A phenylalanine, the only aromatic side chain at the site, sits on a helix of our target, a bacterial zinc-binding protein. Alanines and arginines follow it along the helix, and loops lie nearby. The binder is a helical minibinder of 70 residues.

Target: MNRSSITPLVYSCSGCSSAAQLANAVALKLDRSNIAEMSCIAGIGGDVPPMLCTAKSGRPIVALDGCELACVRSSLSRHGLAPALYFDLSEQGVRKRQHADFDPVQAQRVFRAVAQQIARALPACAAQEPALMRPRAA

Starting binder: GRAAEALEELLRNPDVDEIDEEDGAVYNILLYGAAAIERAGSYEKFAKSPEYKAIYEMAYEQGLVPELDQ

Predicted structure:
């Protein structure tokens, strides 16, 4: 199993604000880049058994929250899960704006910062199975 | 050998900030290679670490380095 066996899981905020949508865009890019596997935070919030099974697999969890309300972290905590890496995007300079879109340039900068921290902190999953570091991100 | 020199040349000055992440696998090789060298403390220590073969194989799959030799 390529990225589902040792690659970190990523969960993002799914709300409507610019910060939540930036978190979601970063998670998607991590998934498409094969740096992490994005899984469904709504499935965690809804207590959906297959999604909980994935979340409880022992794979490292990367969590991206759009603001200090920490909806992703709280959802995971309900199930006894703590992220190996946690990012509150307000600490990355991201402002929460209602009824507005995120800045793609800022999203790229946040993606690079998060990707770098993942590579520094979570090395073994990528390095142990070269095939799991497949080429082409979408 | 020549394989060892090829990976060292690729990672000698890993300029991850100047690589377009849309280049996918190359970006990942440089990103994870730089992190592995940093964890090891030097390229020489990285080359003796368990991570070396994994990074080499990533680069080999992309045609960036020759087949690993003796």
């Amino acid at each position: 199993m390529n990225r589902s066996s040792i690659t970190p899981l990523v969960y993002s905020c799914s709300g409507c604000s610019s910060a939540a949508q930036l978190a979601n865009a970063v998670a998607l890019k991590l998934d498409r880049s094969n740096i992490a596997e994005m899984s469904c935070i709504a499935g965690i919030g809804g207590d959906v058994p297959p999604m909980l099974c994935t979340a409880k697999s022992g794979r490292p969890i990367v969590a991206l929250d759009g603001c200090e309300l920490a909806c992703v972290r709280s959802s995971l905590s309900r199930h006894g899960l703590a992220p190996a890496l946690y990012f509150d995007l307000s600490e990355q300079g991201v402002r929460k704006r209602q009824h507005a879109d995120f800045d793609p340039v800022q999203a790229q900068r946040v993606f690079r910062a998060v990707a770098q921290q993942i590579a520094r902190a979570l090395p073994a999953c990528a390095a142990q199975e070269p095939a799991l570091m497949r080429p082409r991100a979408a | 050998g020549r394989a060892a020199e090829a990976l060292e040349e690729l990672l000698r000055n890993p300029d991850v900030d100047e690589i377009d992440e849309e280049d996918g696998a190359v970006y990942n090789i440089l990103l994870y290679g730089a992190a592995a060298i940093e964890r090891a403390g030097s390229y020489e220590k990285f080359a003796k670490s368990p991570e070396y073969k994994a990074i080499y194989e990533m680069a080999y799959e992309q045609g960036l380095v020759p087949e690993l030799d003796q």

The structures and outcomes here all come from a structural model, so they are plausible predictions that no measurement has checked.

At the start, the binder's helix 2 meets target Phe111 and Arg112, while its helix 3 runs along target Ala115, Ala119 and Arg120. Each candidate is made from the best design so far, the baseline, and its swaps carry forward only if it improves on that design.

We begin with R39K, E61Y and Q62N. Binder Arg39, on helix 3, hydrogen-bonds to the backbone of target Ala119 and Arg120 and rests on Pro123; the other two, on helix 5, have no steady contact. The predicted verdict on binding is little change, so the baseline stays. The pose shifts, Lys39 only grazes target Pro123, and Tyr61 meets target Met133. New packing may offset the lost bonds.

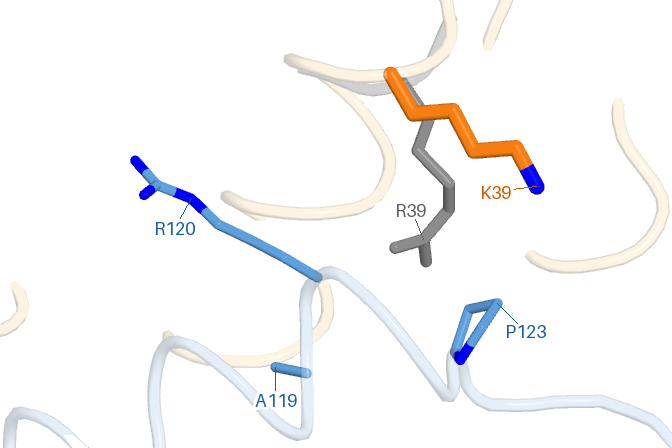
R39K beside target Ala119, Arg120 and Pro123, with the old side chain gray, the new one orange and target residues blue. Dashes in these pictures mark polar contacts in a single prediction; some don't hold up in repeat predictions, and the text doesn't count them.

Next come E21P, E22R and E51L. Binder Glu21, on helix 2, forms salt bridges with target Lys29 and Arg112 and contacts Gln108 and Phe111. Binder Glu22 has no steady partner, and Glu51 brushes target Pro123. As a whole, this candidate is predicted to bind far less tightly. No reliable pose emerges; losing those salt bridges and putting proline in a helix are plausible causes.

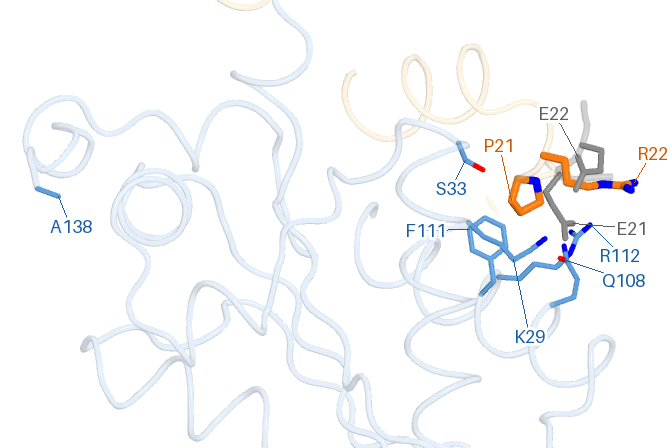
E21P and E22R, with target Lys29, Gln108, Phe111 and Arg112.

A25K and A34L replace two helix 3 alanines that have no steady hold on the target. With these swaps the modelled affinity rises, and they enter the baseline. Neither new side chain makes a lasting contact, but the pose shifts: binder Asp17 bonds to target Gln116, Tyr27 reaches target Ile35, and Asn28 moves its hydrogen bond from the backbone of target Ser33 to that of Asn34. Binder Glu38 loses its salt bridge to target Arg120. The benefit looks indirect.

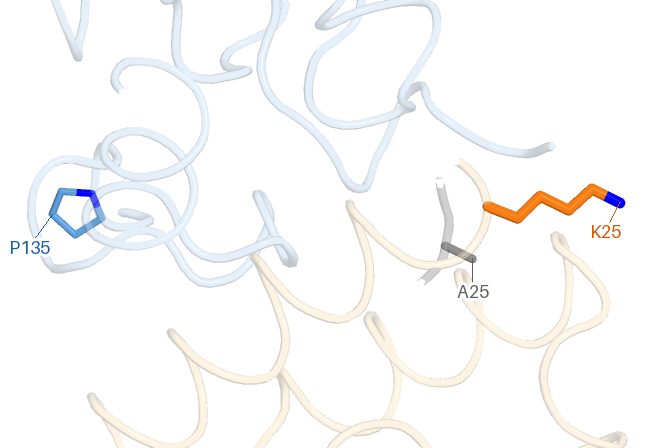
A25K, with target Pro135.

E8K on helix 1, G33A on helix 3 and L68E in a loop also change residues without steady target contacts. Should they be adopted, the target is expected to be held far more weakly. The new side chains stay off the interface, while the binder's Asp17 bond to target Gln116 goes and some packing rearranges. The contacts do not explain so large a drop.

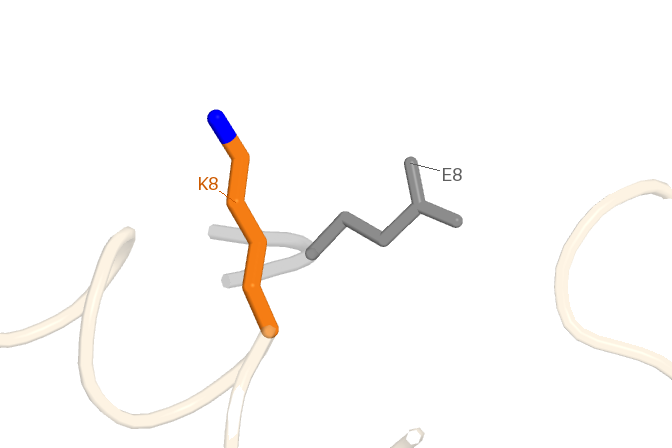
E8K, with the old binder laid onto the new pose and no target residue near enough to draw.

Now take D20A, Y32R and A54V. Binder Asp20 grazes target Arg112, and Ala54 leans on target Cys125. Binder Tyr32, on helix 3, bonds to the backbone of target Ile35 and lies against Ile35, Ala119 and Ala124. These swaps probably tighten binding, the model predicts, and all three join the baseline. Binder Arg32 bonds to the backbones of both target Ile35 and Leu122; arginine's length and several donors suit such a bridge between loops. Ala20 meets target Arg112 and makes a backbone hydrogen bond to Gln108, while Val54 nestles among target Ser5, Ala124 and Cys125. Any of these gains could outweigh the polar contacts lost, including Glu21's salt bridge to target Lys29.

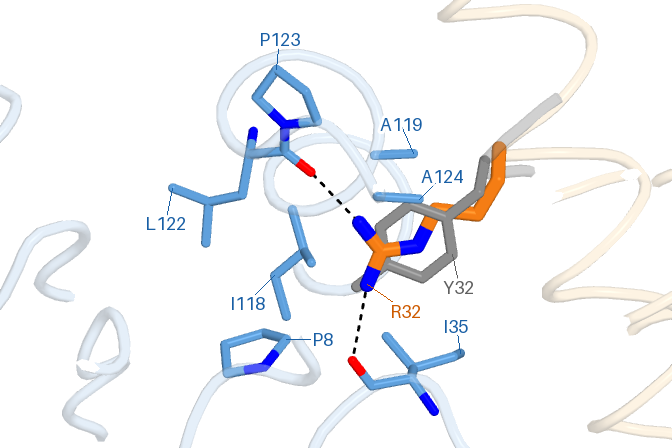
Y32R among target Ile35, Ala119, Leu122 and Ala124.

A35Q and R39Y alter helix 3, where Ala35 sits on target Ala119 and Arg39 bonds to the backbone of target Ala119 and Arg120. The computed verdict is much weaker binding. Gln35 reaches target Arg120, but Tyr39 finds no partner, and binder Glu21 loses its salt bridge to target Arg112. Tyrosine probably cannot replace a positive group at the end of the target helix, where backbone carbonyls tend to be exposed.

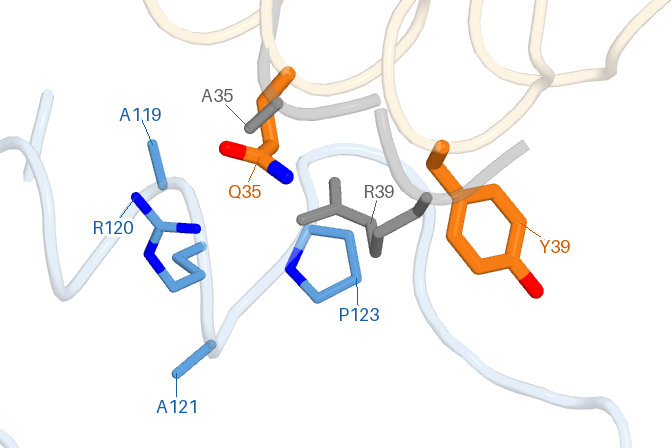
R39Y and A35Q, with target Ala119, Arg120 and Pro123.

G24K and R32V replace binder Gly24, which skims target Ser33, and the arginine bridging target Ile35 and Leu122. On prediction, this candidate may well bind far less tightly than the baseline. The model cannot place it with confidence. Valine has no side-chain donors for the bridge, and lysine may crowd the glycine's position.

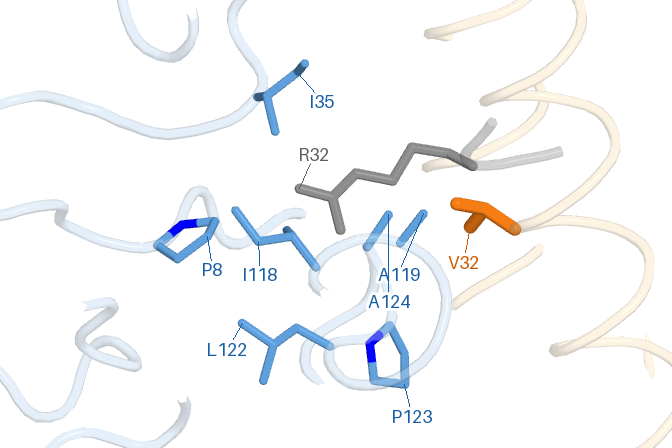
R32V laid onto the earlier design's pose, near target Ile35, Ala119 and Leu122.

A20R comes with I55W. Binder Ala20 contacts target Gln108 and Arg112, while Ile55 just reaches target Ala124. Through these swaps, predicted affinity falls sharply. Arg20 only brushes target Gln108, Trp55 has no steady contact, and binder Glu51 lets go of target Pro123 and Ala124. Repulsion from target Arg112 and extra bulk on helix 5 are both possible causes.

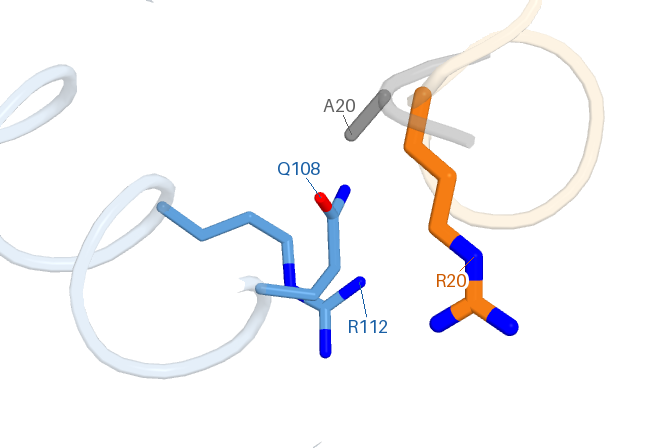
A20R beside target Gln108 and Arg112.

The next candidate carries G24P and E51F. Binder Gly24 lies lightly on target Ser33; Glu51, on helix 5, lies against target Pro123 and Cys125 and bonds to the Ala124 backbone. Were these adopted, the modelled hold on the target would be far weaker. Pro24 presses on target Ser33, and Phe51 keeps the packing but cannot make the hydrogen bond. Glu21's salt bridge to target Arg112 goes too. Those losses, or proline straining helix 3, may be responsible.

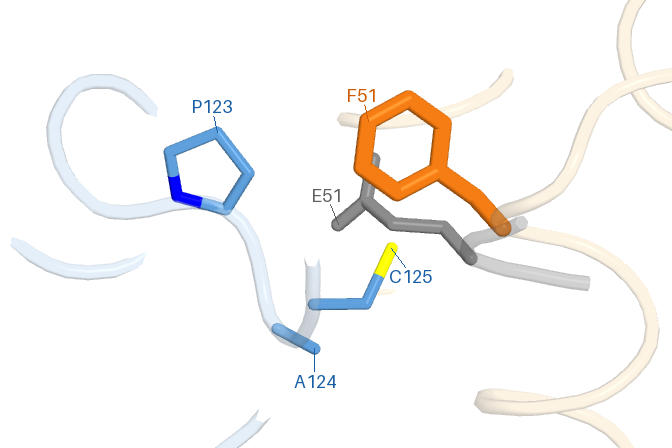
E51F, with target Pro123, Ala124 and Cys125.

Consider N28S with A35V. Binder Asn28 bonds to the backbone of target Asn34 and touches Ile35, and binder Ala35 faces target Ala119. The pair probably leaves binding weaker, by the model's estimate. Ser28 keeps the packing without the bond, perhaps being too short. Val35 touches target Ala119 and Arg120 but may wedge the helices apart, since binder Arg32 loses target Ala119 and Leu122.

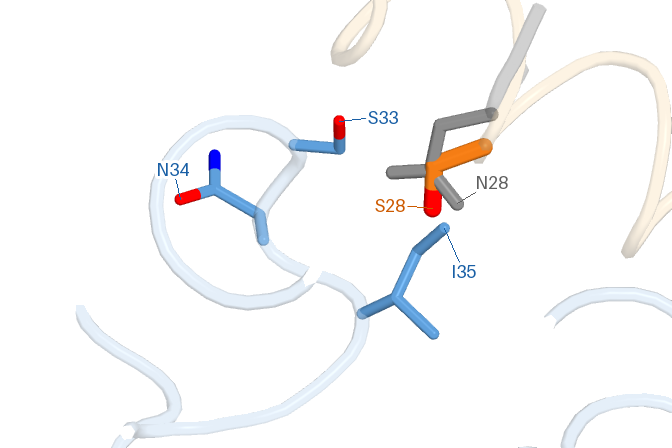
N28S beside target Ser33, Asn34 and Ile35.

Y27A, R32Q and E51Y change the binder's ring on target Phe111, its bridge between target Ile35 and Leu122, and its glutamate bonded to target Ala124. The predicted verdict is much worse binding. In a shifted pose, Ala27 has no steady contact, Gln32 bonds to the target's Ala124 backbone instead of bridging, and Tyr51 retains only target Pro123. Each loss could contribute.

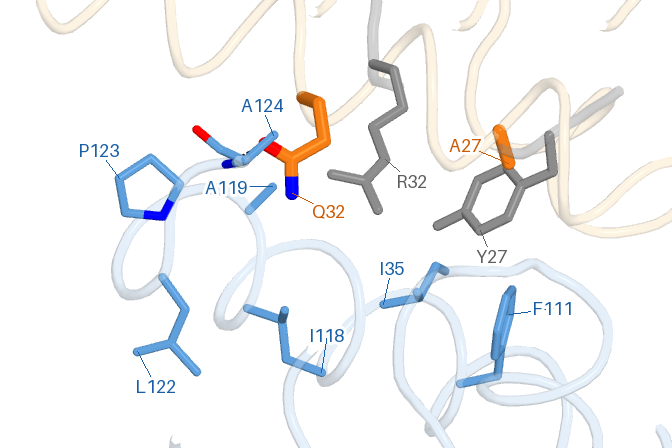
R32Q and Y27A, with target Ile35, Phe111, Leu122 and Ala124.

Then come K25N, L31D and P50Q. Binder Lys25 now lies along target Ser33 and Asn34, Leu31 covers target Ala115 and Gln116, and the loop residue Pro50 grazes target Cys125 and Ala127. Taken together, these swaps are predicted to weaken binding greatly. There is no dependable pose to inspect, but burying aspartate's charge where leucine sat would likely be costly.

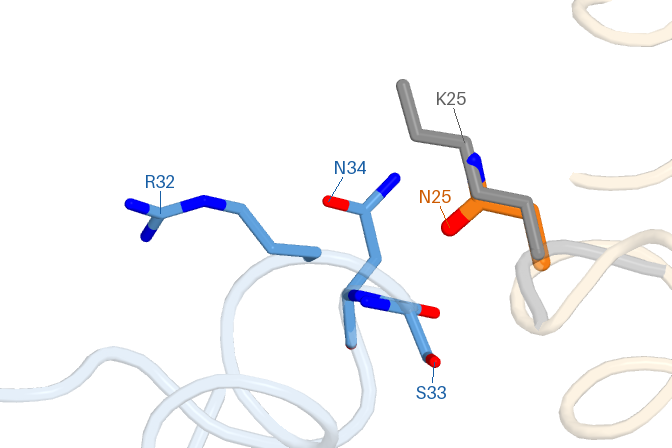
K25N laid onto the earlier design's pose, near target Arg32, Ser33 and Asn34.

G24E and R39Q revisit the binder's glycine near target Ser33 and its arginine bonded to target Ala119 and Arg120. With the binder so modified, computed affinity falls steeply. Its placement is uncertain. Crowding at position 24 or loss of the positive charge at 39, which lysine preserved, could account for this.

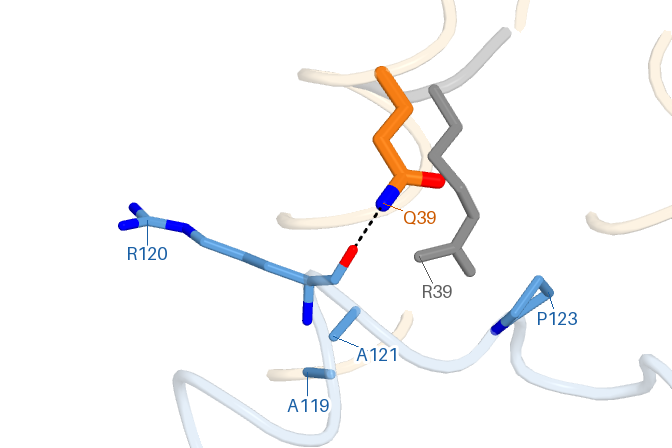
R39Q, with target Ala119, Arg120 and Pro123.

Y27N, R32H and E51Y return to the binder residues that hold, respectively, target Phe111, the Ile35 and Leu122 backbones, and the loop around Ala124. Should these go in, the target is expected to be held far more loosely. No trustworthy pose results. Asparagine offers little surface to a phenyl ring, and histidine probably lacks the reach for the bridge.

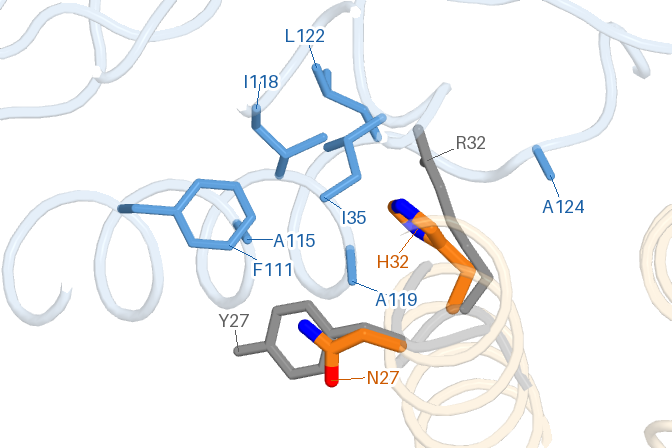
R32H and Y27N laid onto the earlier design's pose, with target Ile35, Phe111 and Leu122.

A20I and K25R enlarge binder Ala20, against target Gln108 and Arg112, and binder Lys25, against target Ser33 and Asn34. The likely result, as modelled, is weaker binding. Ile20 touches target Phe111 and Arg112, and Arg25 adds a bond to the backbone of the target's own Arg32. However, the backbone bond to target Gln108 and Glu21's salt bridge to target Arg112 disappear, apparently costing more than the additions repay.

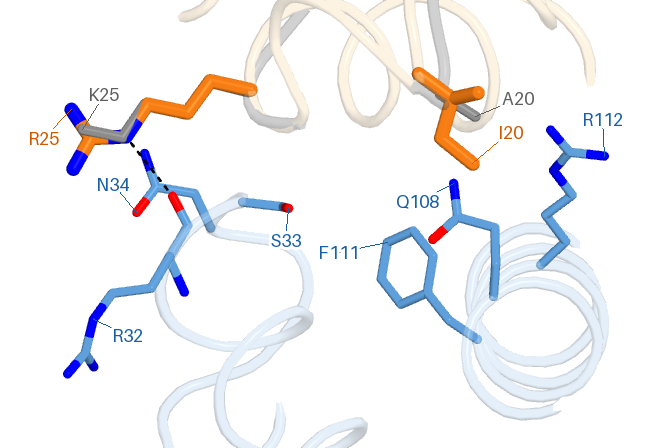
K25R and A20I, with target Arg32, Ser33, Asn34, Gln108, Phe111 and Arg112.

A20D, R32F and P50E replace the binder's alanine on target Arg112, its arginine linking target Ile35 and Leu122, and its proline skimming target Cys125. The modelled verdict is a large loss of binding. Neither new acid finds a steady partner, even with target Arg112 nearby. Phe32 lies on target Ile35 and Ala119 without hydrogen bonds, suggesting that packing alone is a poor substitute there.

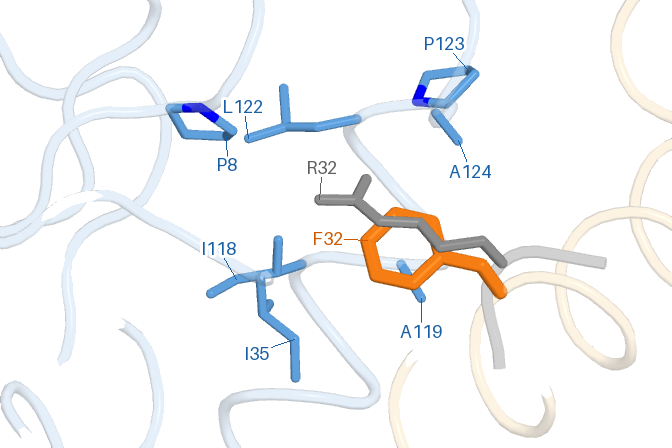
R32F among target Ile35, Ala119 and Leu122.

Another candidate combines E21P, L31A and P50R. Binder Glu21 pairs with target Arg112 and touches Gln108, Leu31 rests on target Ala115 and Gln116, and Pro50 brushes target Cys125 and Ala127. In the model, it may well bind far less tightly than the baseline. Pro21 gains a backbone bond to target Lys29 but cannot form a salt bridge, Ala31 and Arg50 make only glancing contacts, and Tyr27 leaves target Phe111. Thinner central packing and the lost charge pair are likely reasons.

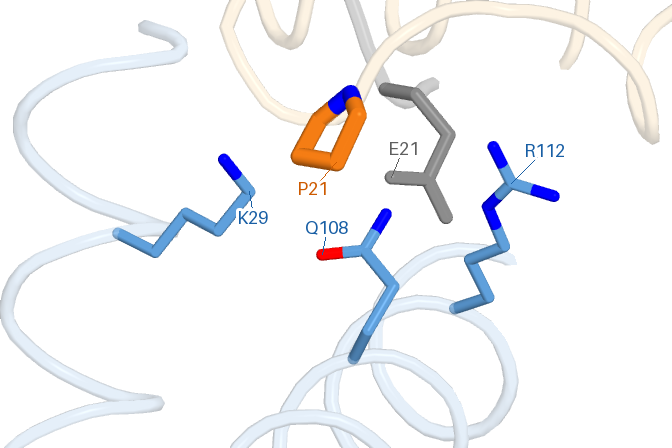
E21P, with target Lys29, Gln108 and Arg112.

E21H, K25L and V54W change the binder's partner for target Arg112, its lysine along target Ser33 and Asn34, and its valine among target Ser5, Ala124 and Cys125. With these changes, predicted affinity drops a long way. Leu25 keeps the lysine's contacts, but His21 loses the salt bridge and Trp54 touches only target Cys125, perhaps being too large for the niche.

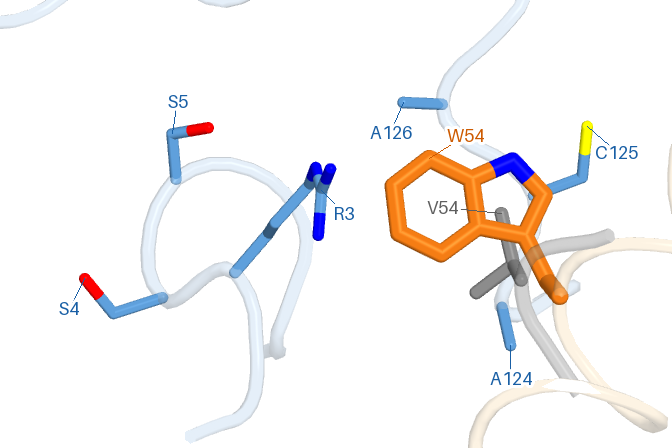
V54W, with target Ser5, Ala124 and Cys125.

The best design overall therefore carries D20A, A25K, Y32R, A34L and A54V. It is predicted to bind far better than the start, with a confidently modelled interface.

Final binder: GRAAEALEELLRNPDVDEIAEEDGKVYNILLRGLAAIERAGSYEKFAKSPEYKVIYEMAYEQGLVPELDQ

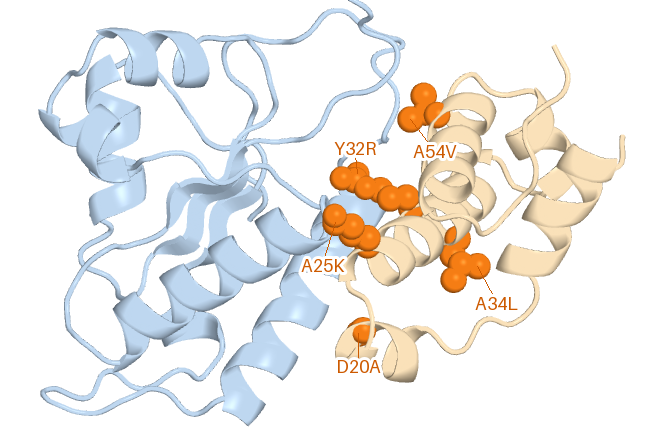
The whole final complex, with the target pale blue, the binder pale orange and side chains that differ from the start as orange spheres.

Because the swaps always come in groups, the preference at any one position is an inference. The predictions favor a snug, largely nonpolar centre on binder helix 3: Tyr27 on target Phe111, Leu31 on target Ala115 and Gln116, and a small Ala35 on target Ala119. Around it they favor side chains that hydrogen-bond to the target's backbone: Asn28 to target Asn34, Arg32 to target Ile35 and Leu122, Glu51 to target Ala124, and Arg39 to target Ala119 and Arg120, where lysine may be tolerated.

At the edges, they favor an acidic Glu21 paired with target Arg112, a small Ala20 beside it, Lys25 along target Ser33 and Asn34, and a compact Val54 near target Cys125. They weigh against charging or shrinking binder position 31, adding bulk at 20, 24, 35 or 54, and trading the salt bridge or the backbone hydrogen bonds for extra packing.